# A minibinder against an ArsR-family regulator, mutation by mutation

The starting design is a helical, 94-residue minibinder that sits against helices and strands of its target, an ArsR-family transcriptional regulator.

Target: MLETFQKELELYESNAELLKVLAHPVRLCIVKGLIERGPSNVSTMYTGLNMPQSTISQHLAKLKSAKIVSSERKGLEIYYKVENETIIQLVRVLLG

Starting design: SNLTPDEVLDRALDRLEDAVGTAAERRFARRLAAAIRRNRRFARDLRDHLRVFGPDRPEDLKDAIPNAIADNGIRGGEEAVVDAFHELIMEALQ

Predicted starting complex, target first:
């Protein structure tokens, strides 16, 4: 009983945090772009968003911490991607 | 540590060549340090990341440093040098 209540609470908390992190126009834009284009590096995002690289890095850090995006090193570069099907479906519902 | 972002960067760059072992790694270390020191925008980009992440989220620099290097046009080279640079920065932040 206590264990079941604890698991149910954790499910709501984790999903609420996920929605909270997505509740930002720049982060939604990044996630949608990664879903449409596939794995991308920061240089591509910087050009498209016209923002300082450190600002983009902060948004990516928040998205990665919430497990909305993951990263992969390819040589000297880091590529970010969205593999979470729940996120993909949610973004498609919201943004088409 | 009370080092400024500039002092952290300078300390890491001063030690980078000696932190790696192969001739190829030492050559890339010299090239990277020279590129950062000659390119004010590259150095500024790194300082901005250190200012933002260094006090509270130093682990996020693991991605940010390679990203800044690539964004500033450094192609080819040795992953071990990038890893050593990151470790030297982490040491200087402590």
């Amino acid at each position: 009983m206590l264990e079941t209540f604890q698991k149910e609470l954790e499910l709501y908390e984790s999903n609420a945090e996920l929605l909270k992190v997505l509740a930002h126009p720049v982060r939604l834009c990044i996630v949608k772009g990664l879903i449409e284009r596939g794995p991308s590096n920061v240089s591509t995002m910087y050009t498209g968003l016209n923002m300082p690289q450190s600002t983009i890095s902060q948004h990516l850090a928040k998205l990665k911490s919430a497990k909305i995006v993951s990263s992969e090193r390819k040589g000297l570069e880091i590529y970010y991607k969205v593999e979470n099907e729940t996120i993909i479906q949610l973004v498609r519902v919201l943004l088409g | 540590s009370n080092l400024t972002p500039d002092e952290v960067l300078d300390r890491a760059l001063d030690r980078l060549e000696d932190a790696v072992g192969t001739a190829a790694e030492r050559r890339f270390a010299r090239r990277l340090a020279a590129a950062i020191r000659r390119n004010r925008r590259f150095a500024r980009d790194l300082r901005d990341h250190l200012r933002v992440f260094g006090p509270d989220r130093p682990e996020d620099l693991k991605d940010a440093i390679p990203n800044a290097i690539a964004d500033n046009g450094i192609r080819g080279g040795e992953e071990a040098v990038v890893d050593a640079f990151h470790e030297l920065i982490m040491e200087a932040l402590q």

All structures and changes in binding here come from computation, not measurement.

On binder helix 3, His49, Val52 and Phe53 meet the target's helical stretch from Gln53 to Gln58. On helix 4, Asp63, Pro66 and Asn67 gather around target Ile78, on a strand. Farther along, binder Arg75 and Asp83 form salt bridges with target Glu77 and Arg73, respectively.

Each mutant is built on and compared with the template, the best design so far.

## D63L

Predicted binding after D63L is greatly reduced. Binder Asp63 forms a salt bridge with target Lys64, touches Ile78 and hydrogen-bonds to Tyr80. The mutant cannot be placed reliably. Leucine is similar in size but can make neither polar interaction, which may explain the loss.

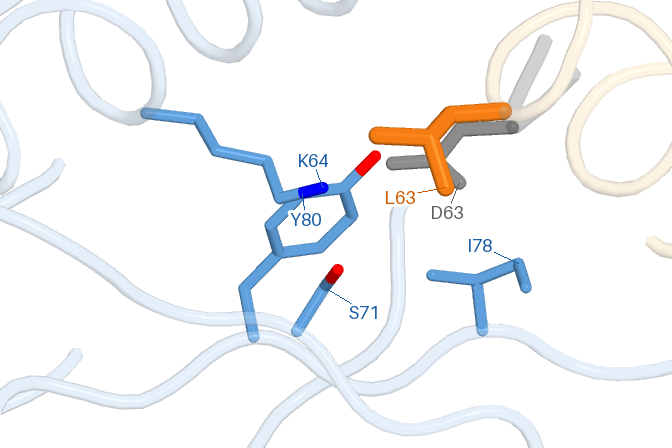
D63L beside target Lys64, Ser71, Ile78 and Tyr80, with the old side chain gray, the new one orange and target residues blue. Throughout, dashed lines are the polar contacts of just the one model drawn; some don't hold up in repeat predictions, and the text doesn't count them.

## H49A

Relative to the template, H49A is expected to bind worse. Binder His49 rests against target Gln53 and Ser54 and hydrogen-bonds to Ser57. The mutant's position is uncertain, but alanine's methyl group is probably too short to cover this surface.

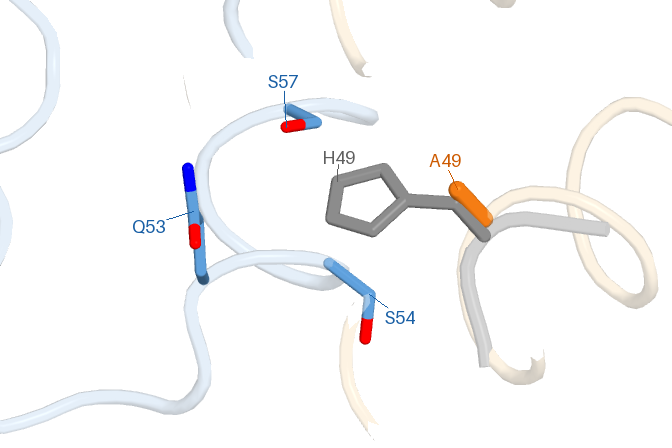
H49A overlaid on the template's pose, near target Gln53, Ser54 and Ser57.

## V52Q

For V52Q, the computed call is worse. Binder Val52 leans on target Gln58, and no dependable arrangement emerges with glutamine. A compact nonpolar side chain may suit this contact better than a flexible polar one.

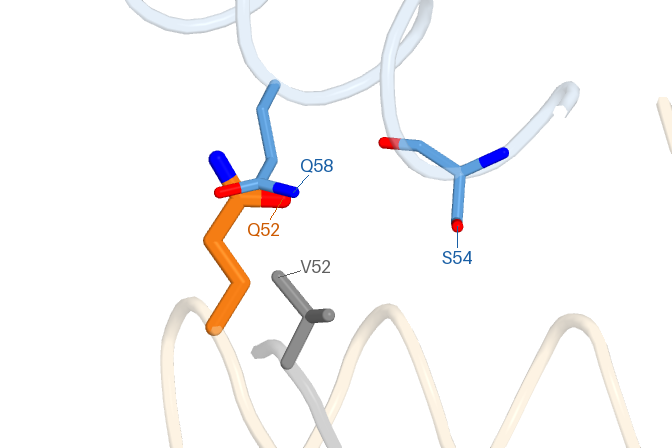
V52Q overlaid on the template's pose, near target Ser54 and Gln58.

## N67K

N67K brings a large predicted loss in binding. Binder Asn67 nestles against target Val42 and Ile78 and hydrogen-bonds to Tyr80. The mutant has no convincing placement, perhaps because a long, charged lysine fits poorly between nonpolar neighbors.

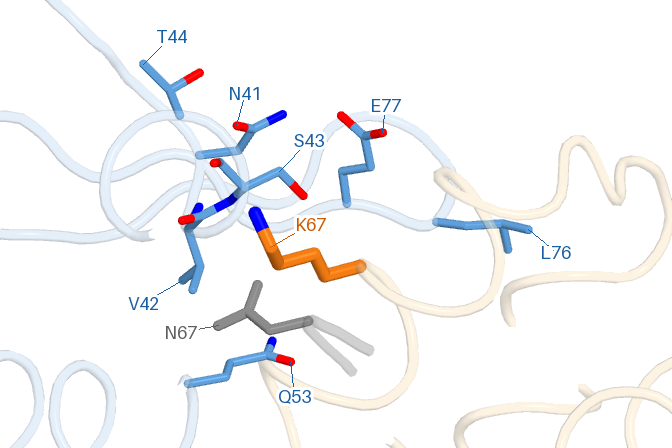
N67K overlaid on the template's pose, near target Val42, Ser43 and Gln53.

## D63W

Modelled binding after D63W falls sharply. Binder Asp63's links to target Lys64 and Tyr80 use a carboxylate, which the bulky tryptophan lacks. As with leucine, the docking is unreliable, suggesting that hydrophobic surface cannot replace the acid.

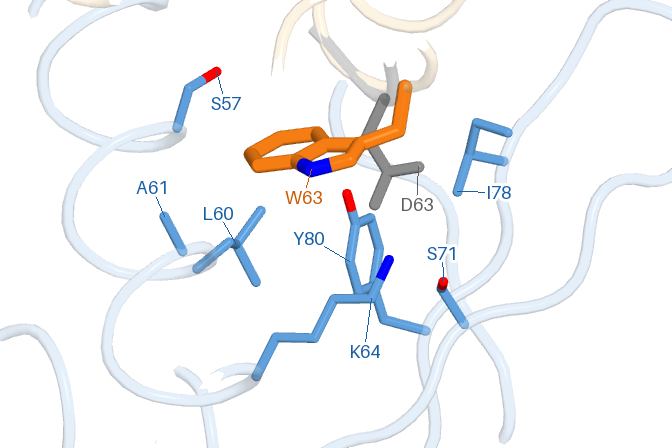
D63W among target Ala61, Lys64, Ile78 and Tyr80.

## P66Y

Compared with the template, P66Y is predicted to bind far better. Binder Pro66 touches only target Ile78, whereas tyrosine also reaches Arg73 and Leu76. Wider coverage may help, as may removing proline from helix 4, since it cannot donate a backbone hydrogen bond.

Nearby hydrogen bonds shift too: binder His49 switches from target Ser57 to Gln53, and binder Asp63 releases target Tyr80. The template now carries P66Y.

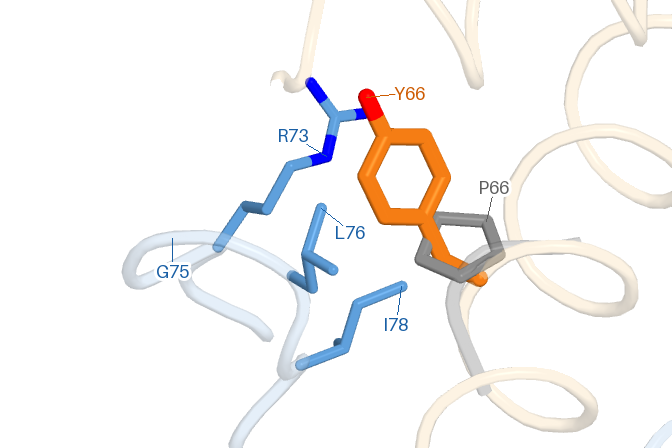
P66Y beside target Arg73, Gly75, Leu76 and Ile78.

## H49L

For H49L, the prediction is about the same binding. Leucine keeps binder His49's contact with target Ser54 but loses its packing and hydrogen bond with Gln53. Binder Ala68 and Asp71 also lose hydrogen bonds to the target. A medium-sized side chain apparently suffices here even without polar atoms. The template keeps histidine.

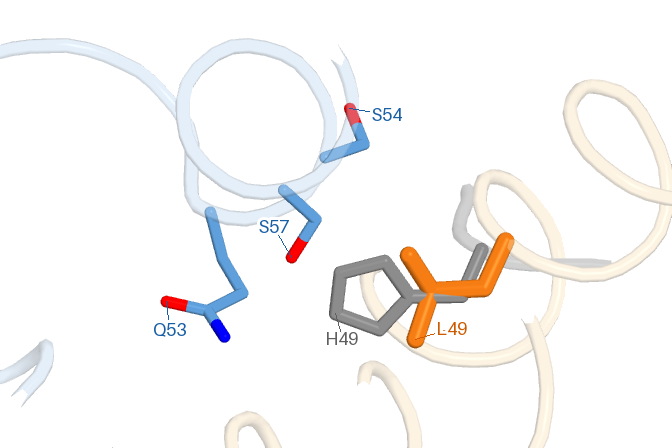
H49L beside target Gln53, Ser54 and Ser57.

## N67H

N67H makes little difference to computed binding. Like binder Asn67, histidine touches target Val42 and hydrogen-bonds to Tyr80. It adds packing with target Ser57, Ile78 and Tyr80 and a hydrogen bond to Ser57, while binder Asp71 loses its bond to target Ser43. Added contacts need not give a net benefit, and Asn67 stays.

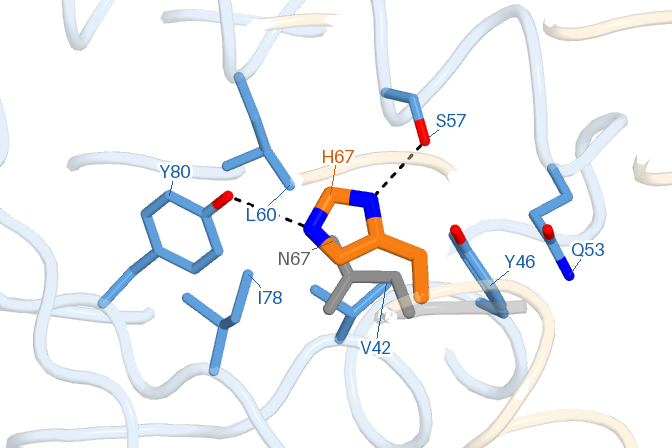
N67H among target Val42, Ser57, Ile78 and Tyr80.

## A68V

Predicted binding after A68V is improved. Binder Ala68, on helix 4, has a backbone hydrogen bond to target Gln53, a residue that valine only grazes. Among other shifts, binder His49 returns its hydrogen bond from target Gln53 to Ser57, and binder Asn67 regains target Ile78. The benefit may therefore be indirect, through how the helices sit. A68V joins P66Y in the template.

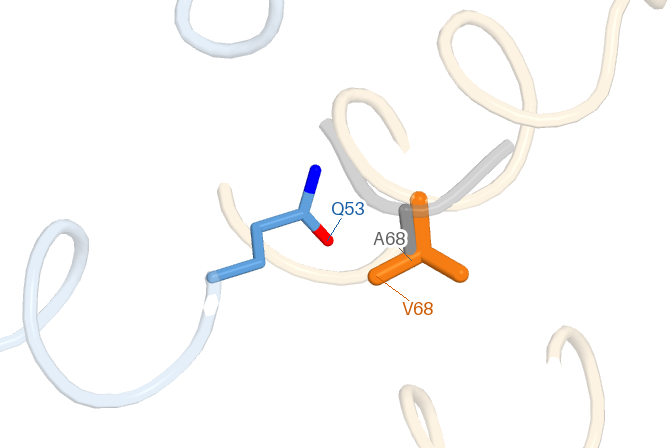
A68V beside target Gln53.

## Y66V

Against this template, Y66V is expected to bind about equally well. Valine retains binder Tyr66's contacts with target Arg73 and Ile78, trading Leu76 for Glu77. The aromatic ring thus seems unnecessary for the advantage over proline. Tyr66 is kept.

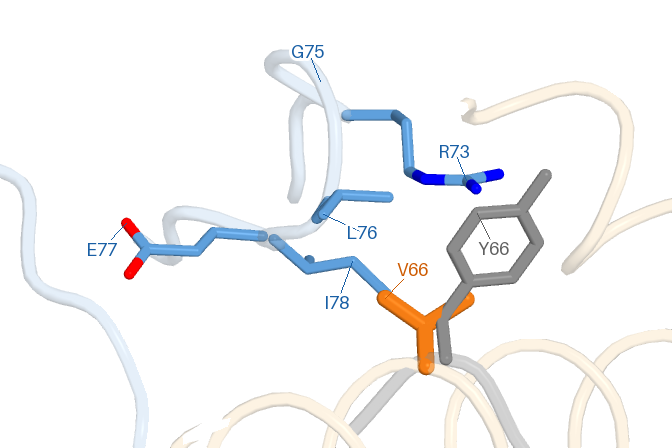
Y66V beside target Arg73, Leu76, Glu77 and Ile78.

## D63M

For D63M, the computed call is far worse. Binder Asp63 still pairs with target Lys64 and touches Ile78, while the mutant yields no trustworthy complex. Even a flexible nonpolar side chain fails to substitute, which again points to the missing charge.

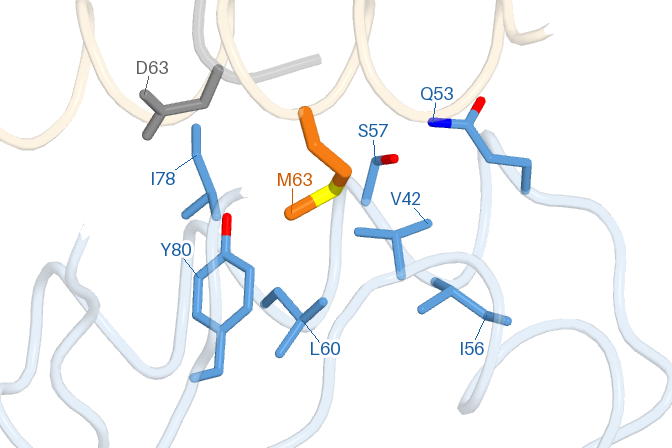
D63M with target Val42, Ser57, Leu60, Ile78 and Tyr80.

## V68T

V68T brings a predicted loss in binding. Where binder Val68 skims target Gln53, the similarly shaped threonine presses against it and forms a hydrogen bond. However, binder His49 loses its bond to target Ser57, and binder Asn67 leaves target Ile78. The new bond may not repay these shifts or the cost of stripping water from a hydroxyl.

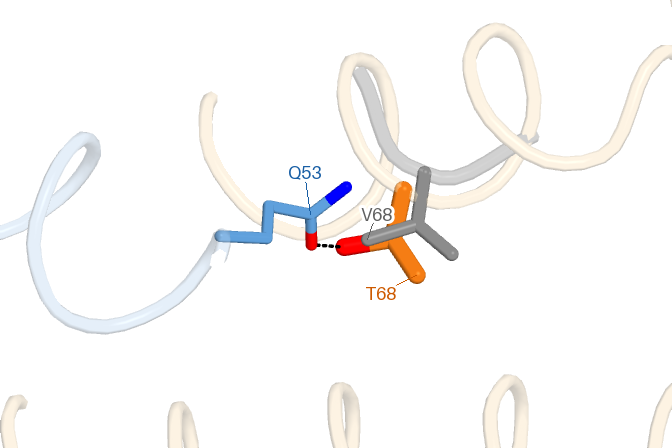
V68T beside target Gln53.

## Y66I

Modelled binding after Y66I is essentially unchanged. Like valine, isoleucine touches target Arg73 and Ile78 and exchanges Leu76 for Glu77. Covering the first pair may be what matters, since tyrosine does so too. The template stays as it is.

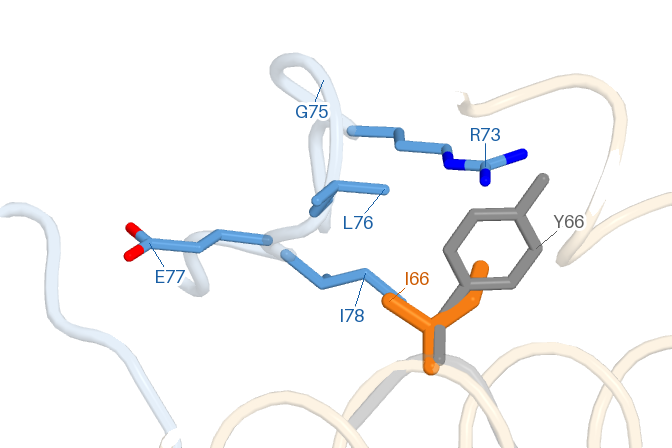
Y66I beside target Arg73, Leu76, Glu77 and Ile78.

## R75F

Relative to the template, R75F is predicted to bind far worse. Binder Arg75 reaches from a loop to form a salt bridge with target Glu77. Phenylalanine cannot do this, and the mutant's docking is unresolved. The charge pair may be an important anchor.

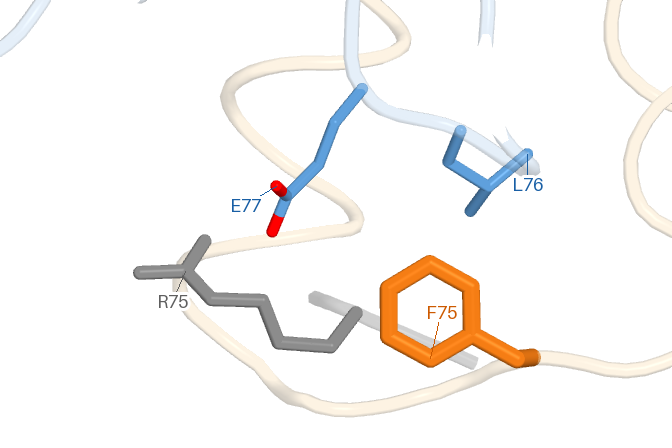
R75F overlaid on the template's pose, near target Leu76 and Glu77.

## D48I

For D48I, the prediction is much weaker binding. Binder Asp48, on helix 3, only brushes target Ser54, as does isoleucine. Binder Asn67 loses target Ile78 and some contacts form elsewhere, but these changes do not explain so large a drop.

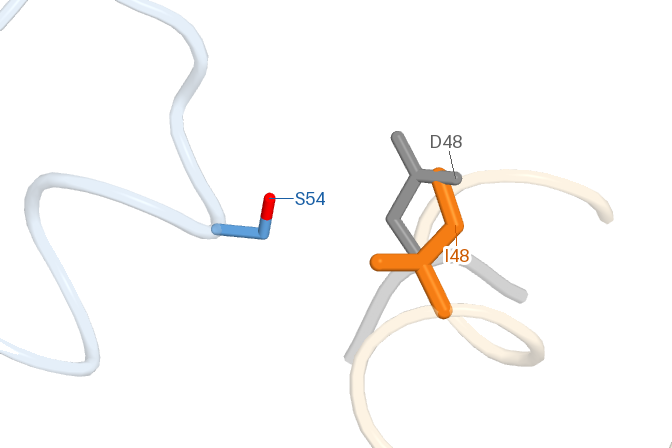
D48I beside target Ser54.

## H49F

H49F causes a large loss in computed binding. Phenylalanine lies against target Gln53, Ser54 and Ser57 but lacks binder His49's hydrogen bond. Binder Phe53 also loses target Ser57, and binder Asn67 loses target Ile78. Leucine is tolerated on an earlier template without hydrogen bonding, so the larger ring disturbing its neighbors is the likelier cause.

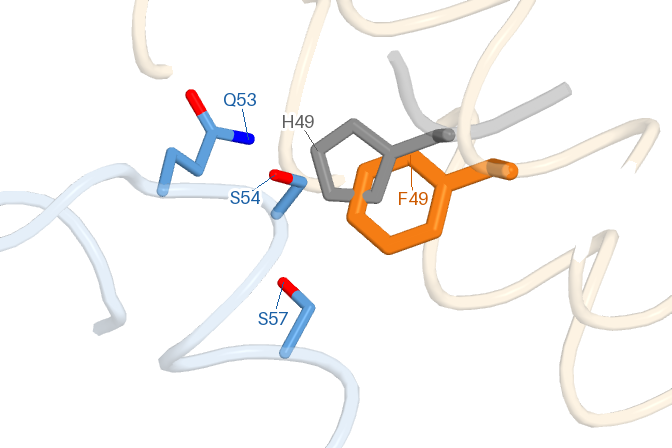
H49F beside target Gln53, Ser54 and Ser57.

## D63E

Predicted binding after D63E is improved. Glutamate preserves binder Asp63's salt bridge to target Lys64 and its contact with Ile78. It adds packing against target Lys64 and Tyr80, plus hydrogen bonds to Ser71 and Tyr80. The extra methylene seems to carry the same charge within better reach of these partners. D63E enters the template.

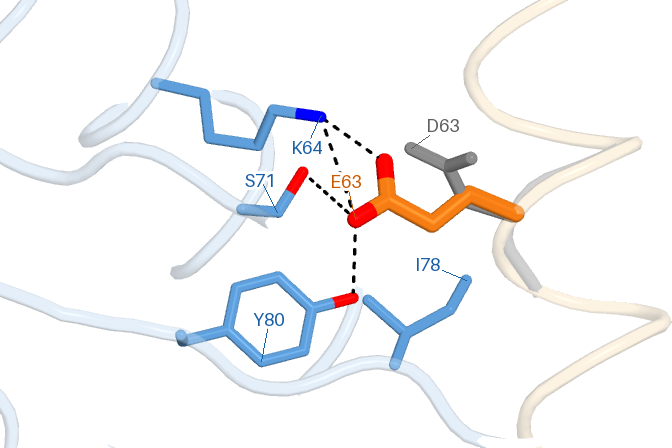
D63E beside target Lys64, Ser71, Ile78 and Tyr80.

## The resulting design

The best design of the series combines D63E, P66Y and A68V. It is predicted to bind far better than the start, with a confidently modelled interface.

Final design: SNLTPDEVLDRALDRLEDAVGTAAERRFARRLAAAIRRNRRFARDLRDHLRVFGPDRPEDLKEAIYNVIADNGIRGGEEAVVDAFHELIMEALQ

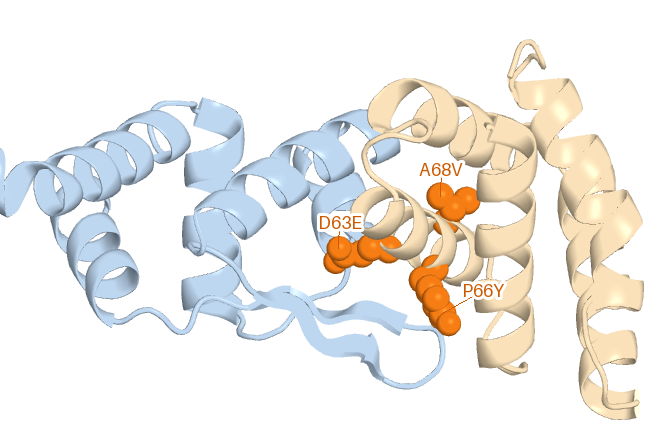
The whole complex, with the target pale blue, the binder pale orange and the D63E, P66Y and A68V side chains as orange spheres.

## What this target wants from a binder

The predictions favor complementary charges: an acid at binder position 63, preferably glutamate, facing target Lys64, and arginine at 75 facing target Glu77. Every hydrophobic replacement tried at these positions is very costly.

On binder helix 4, they favor tyrosine, valine or isoleucine over proline at 66, covering target Arg73 and Ile78. Binder position 67 suits asparagine or histidine, hydrogen-bonded to target Tyr80, and does poorly with lysine. At binder position 68, valine outranks alanine and threonine despite scant direct contact.

On binder helix 3, they favor a medium-sized histidine or leucine at 49, avoiding alanine and especially phenylalanine, and valine over glutamine at 52. They also strongly prefer aspartate to isoleucine at 48, although the contacts do not show why.